# A nanobody against an archease domain protein

## The starting interface

The starting design was a nanobody (VHH) of 114 residues, set against an archease domain-containing protein from Haloechinothrix. All structures and binding effects described here came from computation, not measurement. Residues are numbered sequentially along each chain, not by an antibody scheme.

Target sequence: MGSAGTESGYRWLRHTADLRIEAWAPSREKCVAEAVRGLVDSVVEATGDPVSTVEFEVGGETDEDLLVGVLDEVINRMDMSGQVPVTSTVRAGSRGLDVTCGMAELAKTEPVVGVPKPTALHGLQLRKGPNYWSCAVVVEV

Starting nanobody: QVQLVESGGGLVQVGGSLRLSCVVSGSDDEYYAMGWYRQAPGKRREMVADIFVLGFINYAGSVKGRFTISRDNAKKTSYLQMNNVKPEDTGVYYCRLKNGESYWGQGTQVTVSS

In silico complex, binder last:
Amino acid sequence: MGSAGTESGYRWLRHTADLRIEAWAPSREKCVAEAVRGLVDSVVEATGDPVSTVEFEVGGETDEDLLVGVLDEVINRMDMSGQVPVTSTVRAGSRGLDVTCGMAELAKTEPVVGVPKPTALHGLQLRKGPNYWSCAVVVEV
Amino acid sequence: QVQLVESGGGLVQVGGSLRLSCVVSGSDDEYYAMGWYRQAPGKRREMVADIFVLGFINYAGSVKGRFTISRDNAKKTSYLQMNNVKPEDTGVYYCRLKNGESYWGQGTQVTVSS
């Protein structure tokens, strides 16, 4: 992203026929949270207030393992439960990352369509740069 | 800087049709979401129709079957075709473009008269 002064964010990019999500933030945890926002925003506009809170943890050997684990769990919850995260907070935990999501019910919002399967994620990167963290994921469509 | 300009608003009779347009300038993005929102006096701005980044379309229940959203990516233009309009469709209609950030137009007034 070419915008100056944006400390956290994401953008959607073309990757052949697929969707690339790039995100950036001052910390690893906020960068993962921005990737979650980019993924969720690609399939739903959840504008309601959260009605519940969900917490989960993700472990793994690499930062990319952590990134894919968080994105997979978000996808699973949207697909299986009919809830969507309208807020996400990511914190470092003893086993990797601890994630807290404020969830809205789809019964009071429009149905979620086109949620990617977990196996649709590839090209994952989560890297510390000189001044900020960045990450990327390609979503097969 | 991204700019969105809505056009096509105005007075329309109950049961009539109107087509809104939104032209985007100042963005080089190849992927983005576009939508139409509306606000009636004394009410919150509400979603009318969204085209998500991958092309899925969602409508508010109150307009489903009557309104159609579309876009022409080459012209960076979104359209809202409003058919069989009702008095409750009266309000200011806003175009929104989203890629990371949301950008809004200034709105165009639609007034449905009986």
């Amino acid at each position: 992203m070419g915008s100056a002064g944006t400390e956290s964010g994401y953008r959607w990019l073309r990757h052949t026929a697929d969707l690339r999500i790039e995100a950036w933030a001052p910390s690893r945890e906020k960068c993962v949270a921005e990737a979650v926002r980019g993924l969720v925003d690609s399939v739903v506009e959840a504008t309601g207030d959260p009605v519940s809170t969900v917490e989960f943890e993700v472990g793994g050997e690499t930062d990319e393992d952590l990134l894919v684990g968080v994105l997979d769990e978000v996808i699973n919850r949207m697909d299986m439960s009919g809830q969507v995260p309208v807020t996400s907070t990511v914190r470092a935990g003893s086993r990797g990352l601890d994630v807290t999501c404020g969830m809205a019910e789809l019964a009071k919002t429009e149905p979620v369509v086109g949620v990617p399967k977990p196996t649709a994620l590839h090209g994952l990167q989560l890297r510390k740069g000189p001044n900020y963290w960045s990450c990327a994921v390609v979503v097969e469509v | 800087q991204v700019q969105l300009v809505e056009s096509g608003g105005g007075l329309v009779q109950v049961g009539g049709s109107l087509r809104l347009s939104c032209v985007v300038s100042g963005s080089d993005d190849e992927y983005y979401a576009m939508g139409w929102y509306r606000q009636a006096p004394g009410k919150r701005r509400e979603m009318v129709a969204d085209i998500f980044v991958l092309g899925f379309i969602n409508y508010a229940g109150s307009v489903k079957g009557r309104f159609t959203i579309s876009r022409d990516n080459a012209k960076k233009t979104s359209y809202l075709q409003m058919n069989n309009v009702k008095p409750e469709d009266t309000g200011v209609y806003y175009c929104r473009l989203k890629n990371g950030e949301s950008y809004w137009g200034q709105g165009t007034q639609v007034t449905v008269s009986s």

In CDR1, Y31 lay against target W12, L13, R14 and L19. In CDR2, F52 covered target V43, V44 and E45, while V53 nestled among target W12, L19 and S42. CDR3 supplied salt bridges, from R96 to target E45 and from K98 to target D41 and E45, and its N99 hydrogen-bonded to the backbone of target W12.

Each variant was compared with the parent sequence, meaning the best design up to that point.

## CDR2 and the flanking charges

The mutation F52Y lowered predicted binding. Tyrosine kept the phenylalanine's contacts, reached target D41, and hydrogen-bonded to the backbone and side chain of target E45, while binder K98 lost its packing against D41. The contacts do not clearly explain the decline, and the parent sequence was retained.

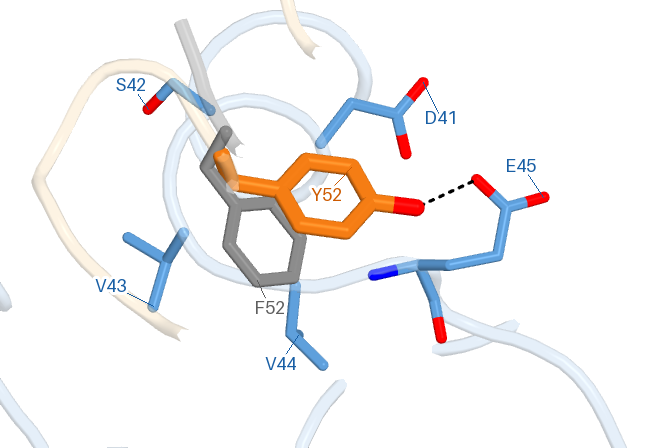
F52Y beside target D41 through E45, with the old side chain in gray, the new one in orange and target residues in blue. Each close-up shows one of several predicted models, with close polar atoms joined by dashes; a bond that most other predictions lack is treated as absent in the text.

With V53L, the binder was expected to grip the target far more loosely than the parent sequence did. Valine had fitted against target W12, L19 and S42, but the variant could not be placed reliably. Leucine's extra length may have been hard to accommodate in these surroundings.

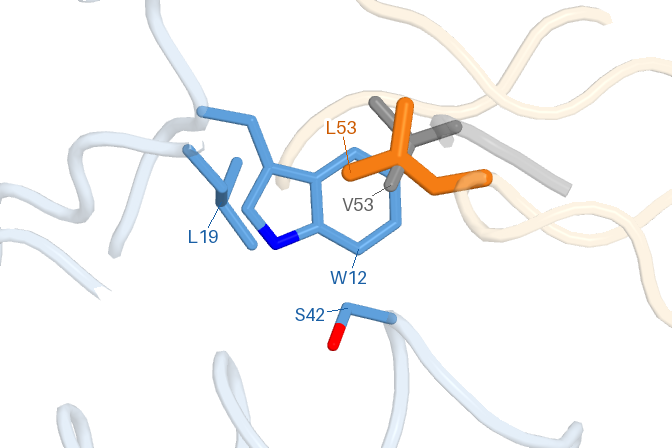
V53L with target W12, L19 and S42.

Modelled binding deteriorated after E30K in CDR1. The glutamate had rested against target R14, and the variant had no dependable binding geometry. Placing a positive charge beside an arginine was a plausible cause.

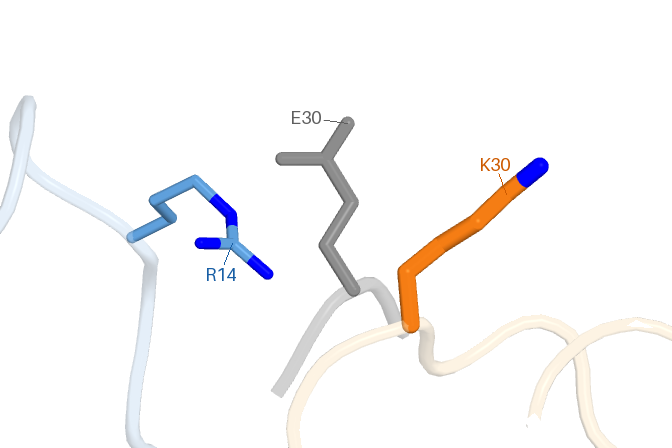
E30K next to target R14.

Introducing R96H into CDR3 reduced the predicted affinity. Arginine had formed a salt bridge with target E45, which the shorter, mostly neutral histidine would be unlikely to maintain, although no trustworthy complex emerged to confirm this.

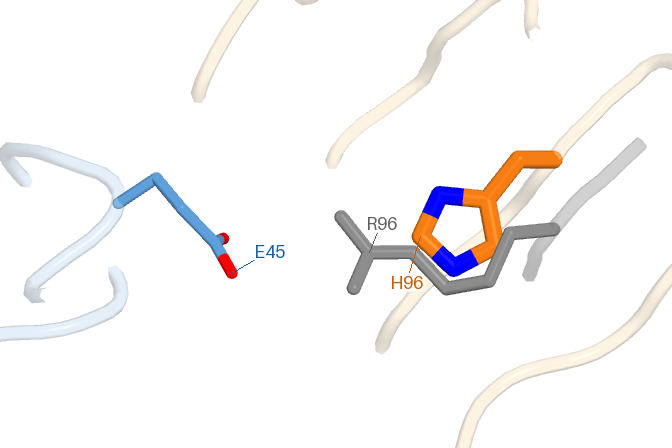
R96H and target E45.

The F52H variant was computed to be neither a stronger nor a weaker binder. Histidine exchanged the ring's packing on target V43, V44 and E45 for contact with S42 and a hydrogen bond to the D41 backbone. Binder L54 and F56 gained target P116, but V53 and L54 lost target L19, and A33 lost target W12. These changes apparently offset one another, and the mutation was not kept.

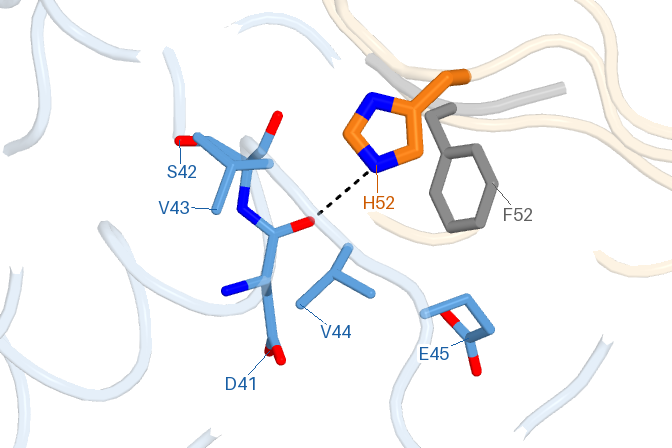
F52H alongside target D41 through E45.

V53W sharply lowered predicted binding. No convincing arrangement was found, suggesting that the space among target W12, L19 and S42 could not take a bulky indole. The starting design remained the parent sequence.

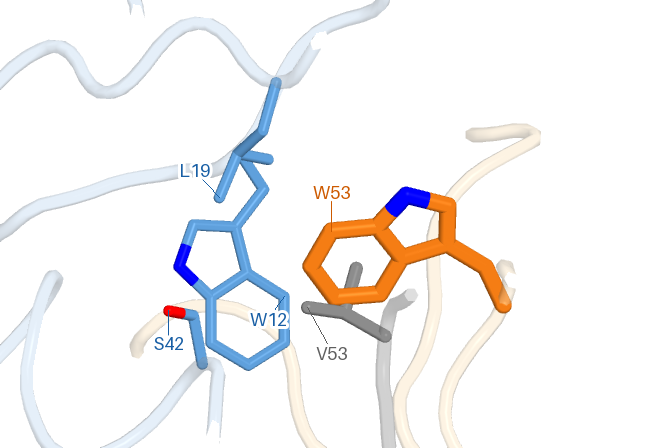
V53W amid target W12, L19 and S42.

## Positions across CDR2 and CDR3

Once Y59L, R96K and G100D were made together, the expected grip was much looser. Binder Y59 had only grazed target E110, and G100 had brushed target Y10 and R37, whereas R96 had paired with target E45. Lysine preserves charge but shortens reach, and aspartate restricts a backbone that glycine leaves flexible. The variant's placement was uncertain, and no single mutation could be blamed.

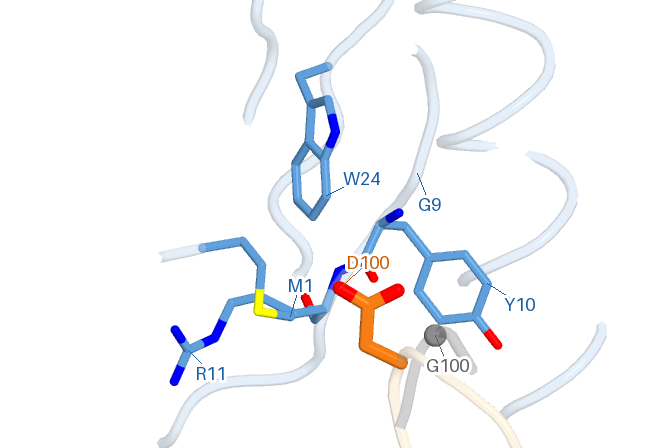
G100D, overlaid on the parent's pose, with target M1, G9, Y10, R11 and W24.

Computed binding deteriorated greatly after V53T, F56Q and R96H, again without a reliable complex. Polar side chains replaced both the valine against target W12 and L19 and the phenylalanine against target V113 and G114. R96H had already been unfavorable alone, but the shares of the other two were unknown. Neither combination was carried forward.

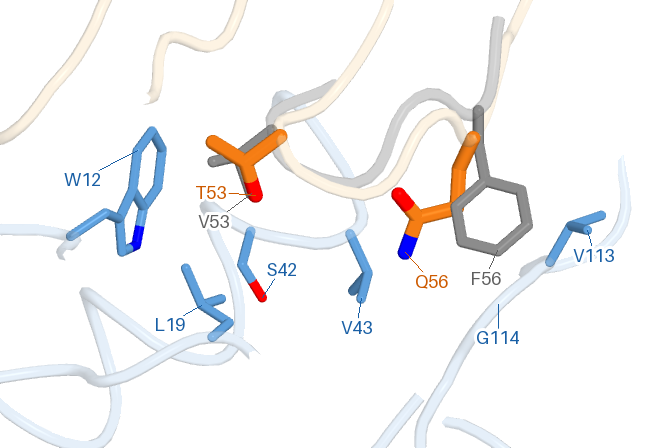
V53T and F56Q with target W12, L19, S42, V43, V113 and G114.

## CDR1 against the target's strands

Introducing Y31F raised the predicted affinity. Without the hydroxyl, the ring lost its hydrogen bond to the backbone of target D18 and its contact with W12, but stayed on L13, R14 and L19. Elsewhere, binder Y37 gained a hydrogen bond to target E45, M47 met target T109, F56 moved from target V113 and G114 toward P116, and E30 lost target R14. The hydroxyl may not have repaid the cost of shedding its water, or its removal may have let the binder settle differently. This variant became the parent sequence.

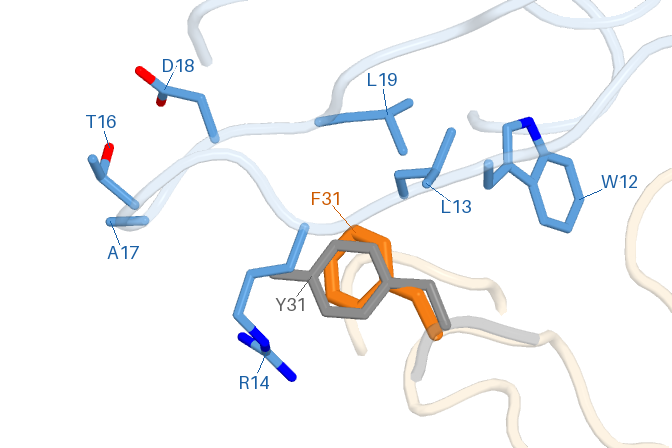
Y31F among target W12, L13, R14 and T16 through L19.

## CDR2 between the target's strands, helix and loops

Built from this new parent, the V53L variant was modelled as a much weaker binder. Leucine kept target W12 and gained L19 but gave up S42. Also lost were binder Y37's hydrogen bond to target E45, M47's contact with target T109, and a backbone hydrogen bond between binder I57 and target V112. The longer side chain may have nudged the loop out of position, and valine was retained.

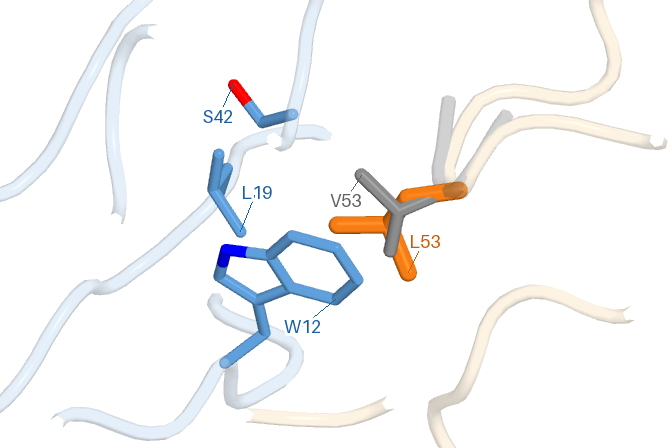
V53L in the Y31F background, with target W12, L19 and S42.

F52L lowered predicted binding. Where the ring had spanned target V43, V44 and E45, leucine reached only V44, and the M47 and I57 contacts again disappeared. A branched aliphatic group seemed to cover this stretch less well than a flat ring, and F52 stayed.

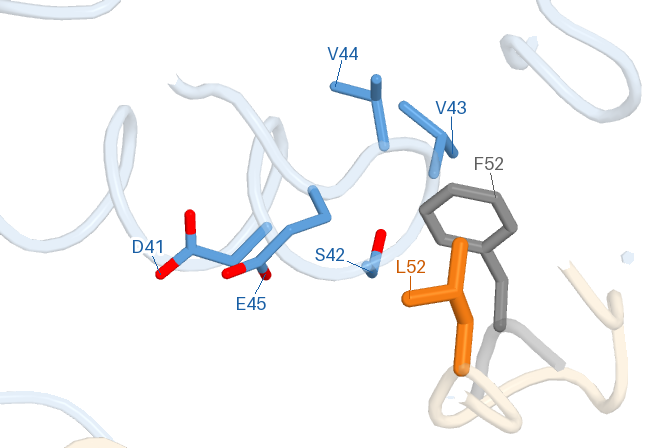
F52L beside target D41 through E45.

With F52W, N58D and N99W, the binder was expected to hold the target far more loosely, and the model could not position it with confidence. Binder N58 had hydrogen-bonded to target T109 and the E110 backbone, so aspartate brought negative charge near a glutamate. The tryptophans added bulk where F52 had covered target V43 through E45 and N99 had bonded to the target W12 backbone. Any of these could have contributed, and all were discarded.

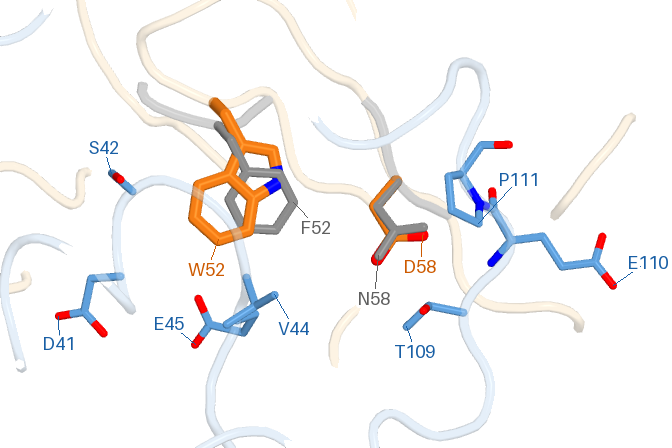
F52W and N58D, overlaid on the parent's pose, with target D41, S42, V44, E45, T109, E110 and P111.

Computed binding remained comparable after F56R. Phenylalanine's packing on target V43, V115 and P116 gave way to a hydrogen bond with the V43 backbone. Binder K98 gained a salt bridge to target E45, while the Y37, M47 and I57 contacts were lost. The ring appeared dispensable, though the parent sequence was unchanged.

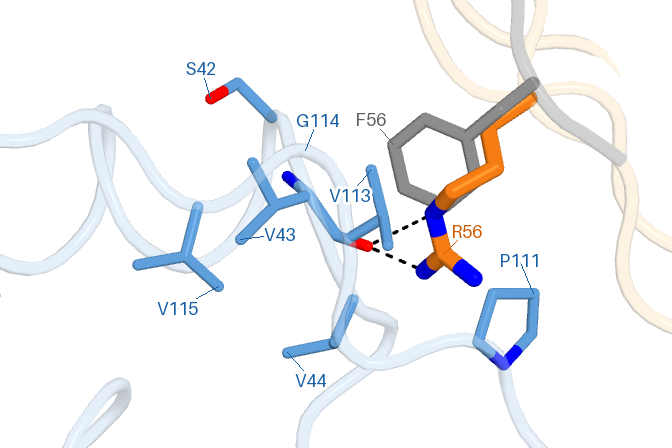
F56R with target S42, V43, V44, P111, V113, G114 and V115.

Introducing F56G raised the predicted affinity, although glycine only skimmed target V113. The K98 salt bridge appeared and the Y37, M47 and I57 contacts vanished, just as with arginine, so these changes did not explain the gain. Glycine may have allowed a more relaxed CDR2 turn. This variant became the parent sequence.

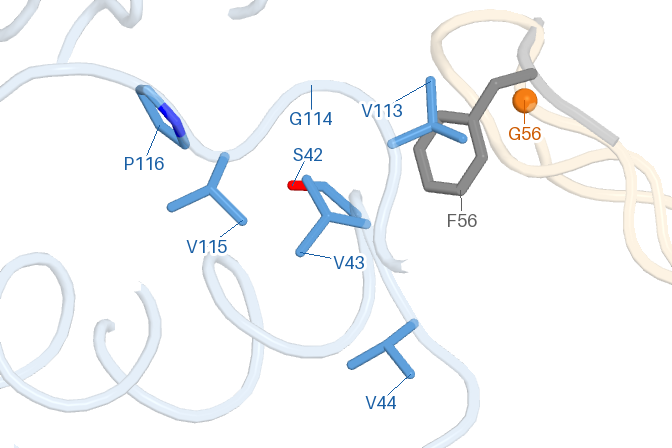
F56G with target S42 through V44 and V113 through P116.

The variant combining A33S, F52Y and V53L was predicted to be a stronger binder, and all three mutations were kept. The nanobody shifted on the target. Binder S33 made only faint contact with target W12, against which alanine had packed. Y52 retained target V43, V44 and E45 and added T109, while L53 touched target W12, L19 and S42 together. Binder L54 left target L19 and formed a backbone-to-backbone hydrogen bond with target S42, as I57 did with target E110.

F52Y and V53L had each fared worse alone in earlier backgrounds. The shift, perhaps permitted by G56, may have made room for them, but no mutation could be credited individually.

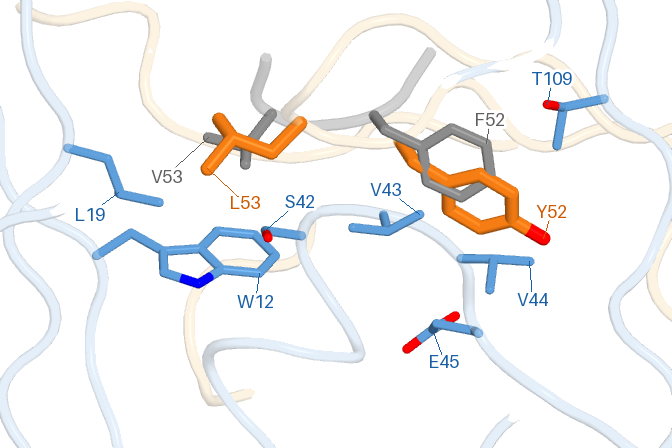
F52Y and V53L with target W12, L19, S42 through E45 and T109.

## The complex as a whole

The best design carried Y31F, A33S, F52Y, V53L and F56G. Its predicted binding was far better than that of the starting design, and its interface was modelled with confidence.

Final nanobody: QVQLVESGGGLVQVGGSLRLSCVVSGSDDEFYSMGWYRQAPGKRREMVADIYLLGGINYAGSVKGRFTISRDNAKKTSYLQMNNVKPEDTGVYYCRLKNGESYWGQGTQVTVSS

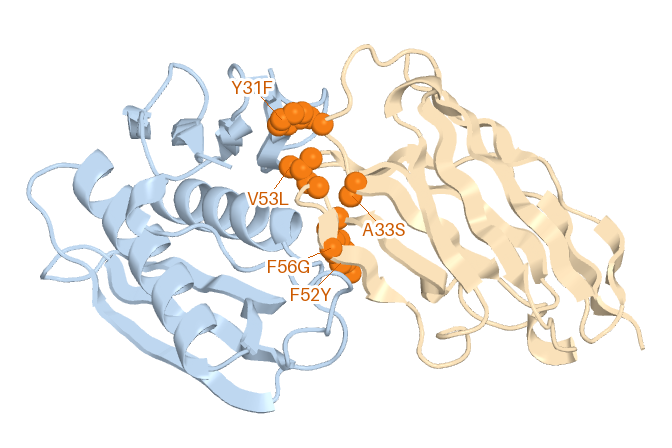
The whole final complex, with the target in pale blue, the binder in pale orange and side chains that differ from the start as orange spheres.

## What this target wants from a binder

The predictions favored nonpolar packing on the target patch around W12, L13 and L19, supplied by phenylalanine at binder position 31 and an aliphatic residue at 53. Valine suited position 53 in the earlier backgrounds, and leucine succeeded only alongside other changes. Position 52 favored a ring over target V43 through E45, while position 56 did best as glycine. In the final model, the backbones of binder L54 and I57 and the bond from N99 to target W12 further secured the interface.

Around this core, the predictions favored complementary charges, with binder E30 facing target R14, and R96 and K98 facing the acidic patch of target D41 and E45. They disfavored lysine at binder position 30, histidine at 96, leucine at 52 and tryptophan at 53. Extra side-chain hydrogen bonds did not guarantee better predicted binding, and CDR2 mutations were best judged together with their neighbors.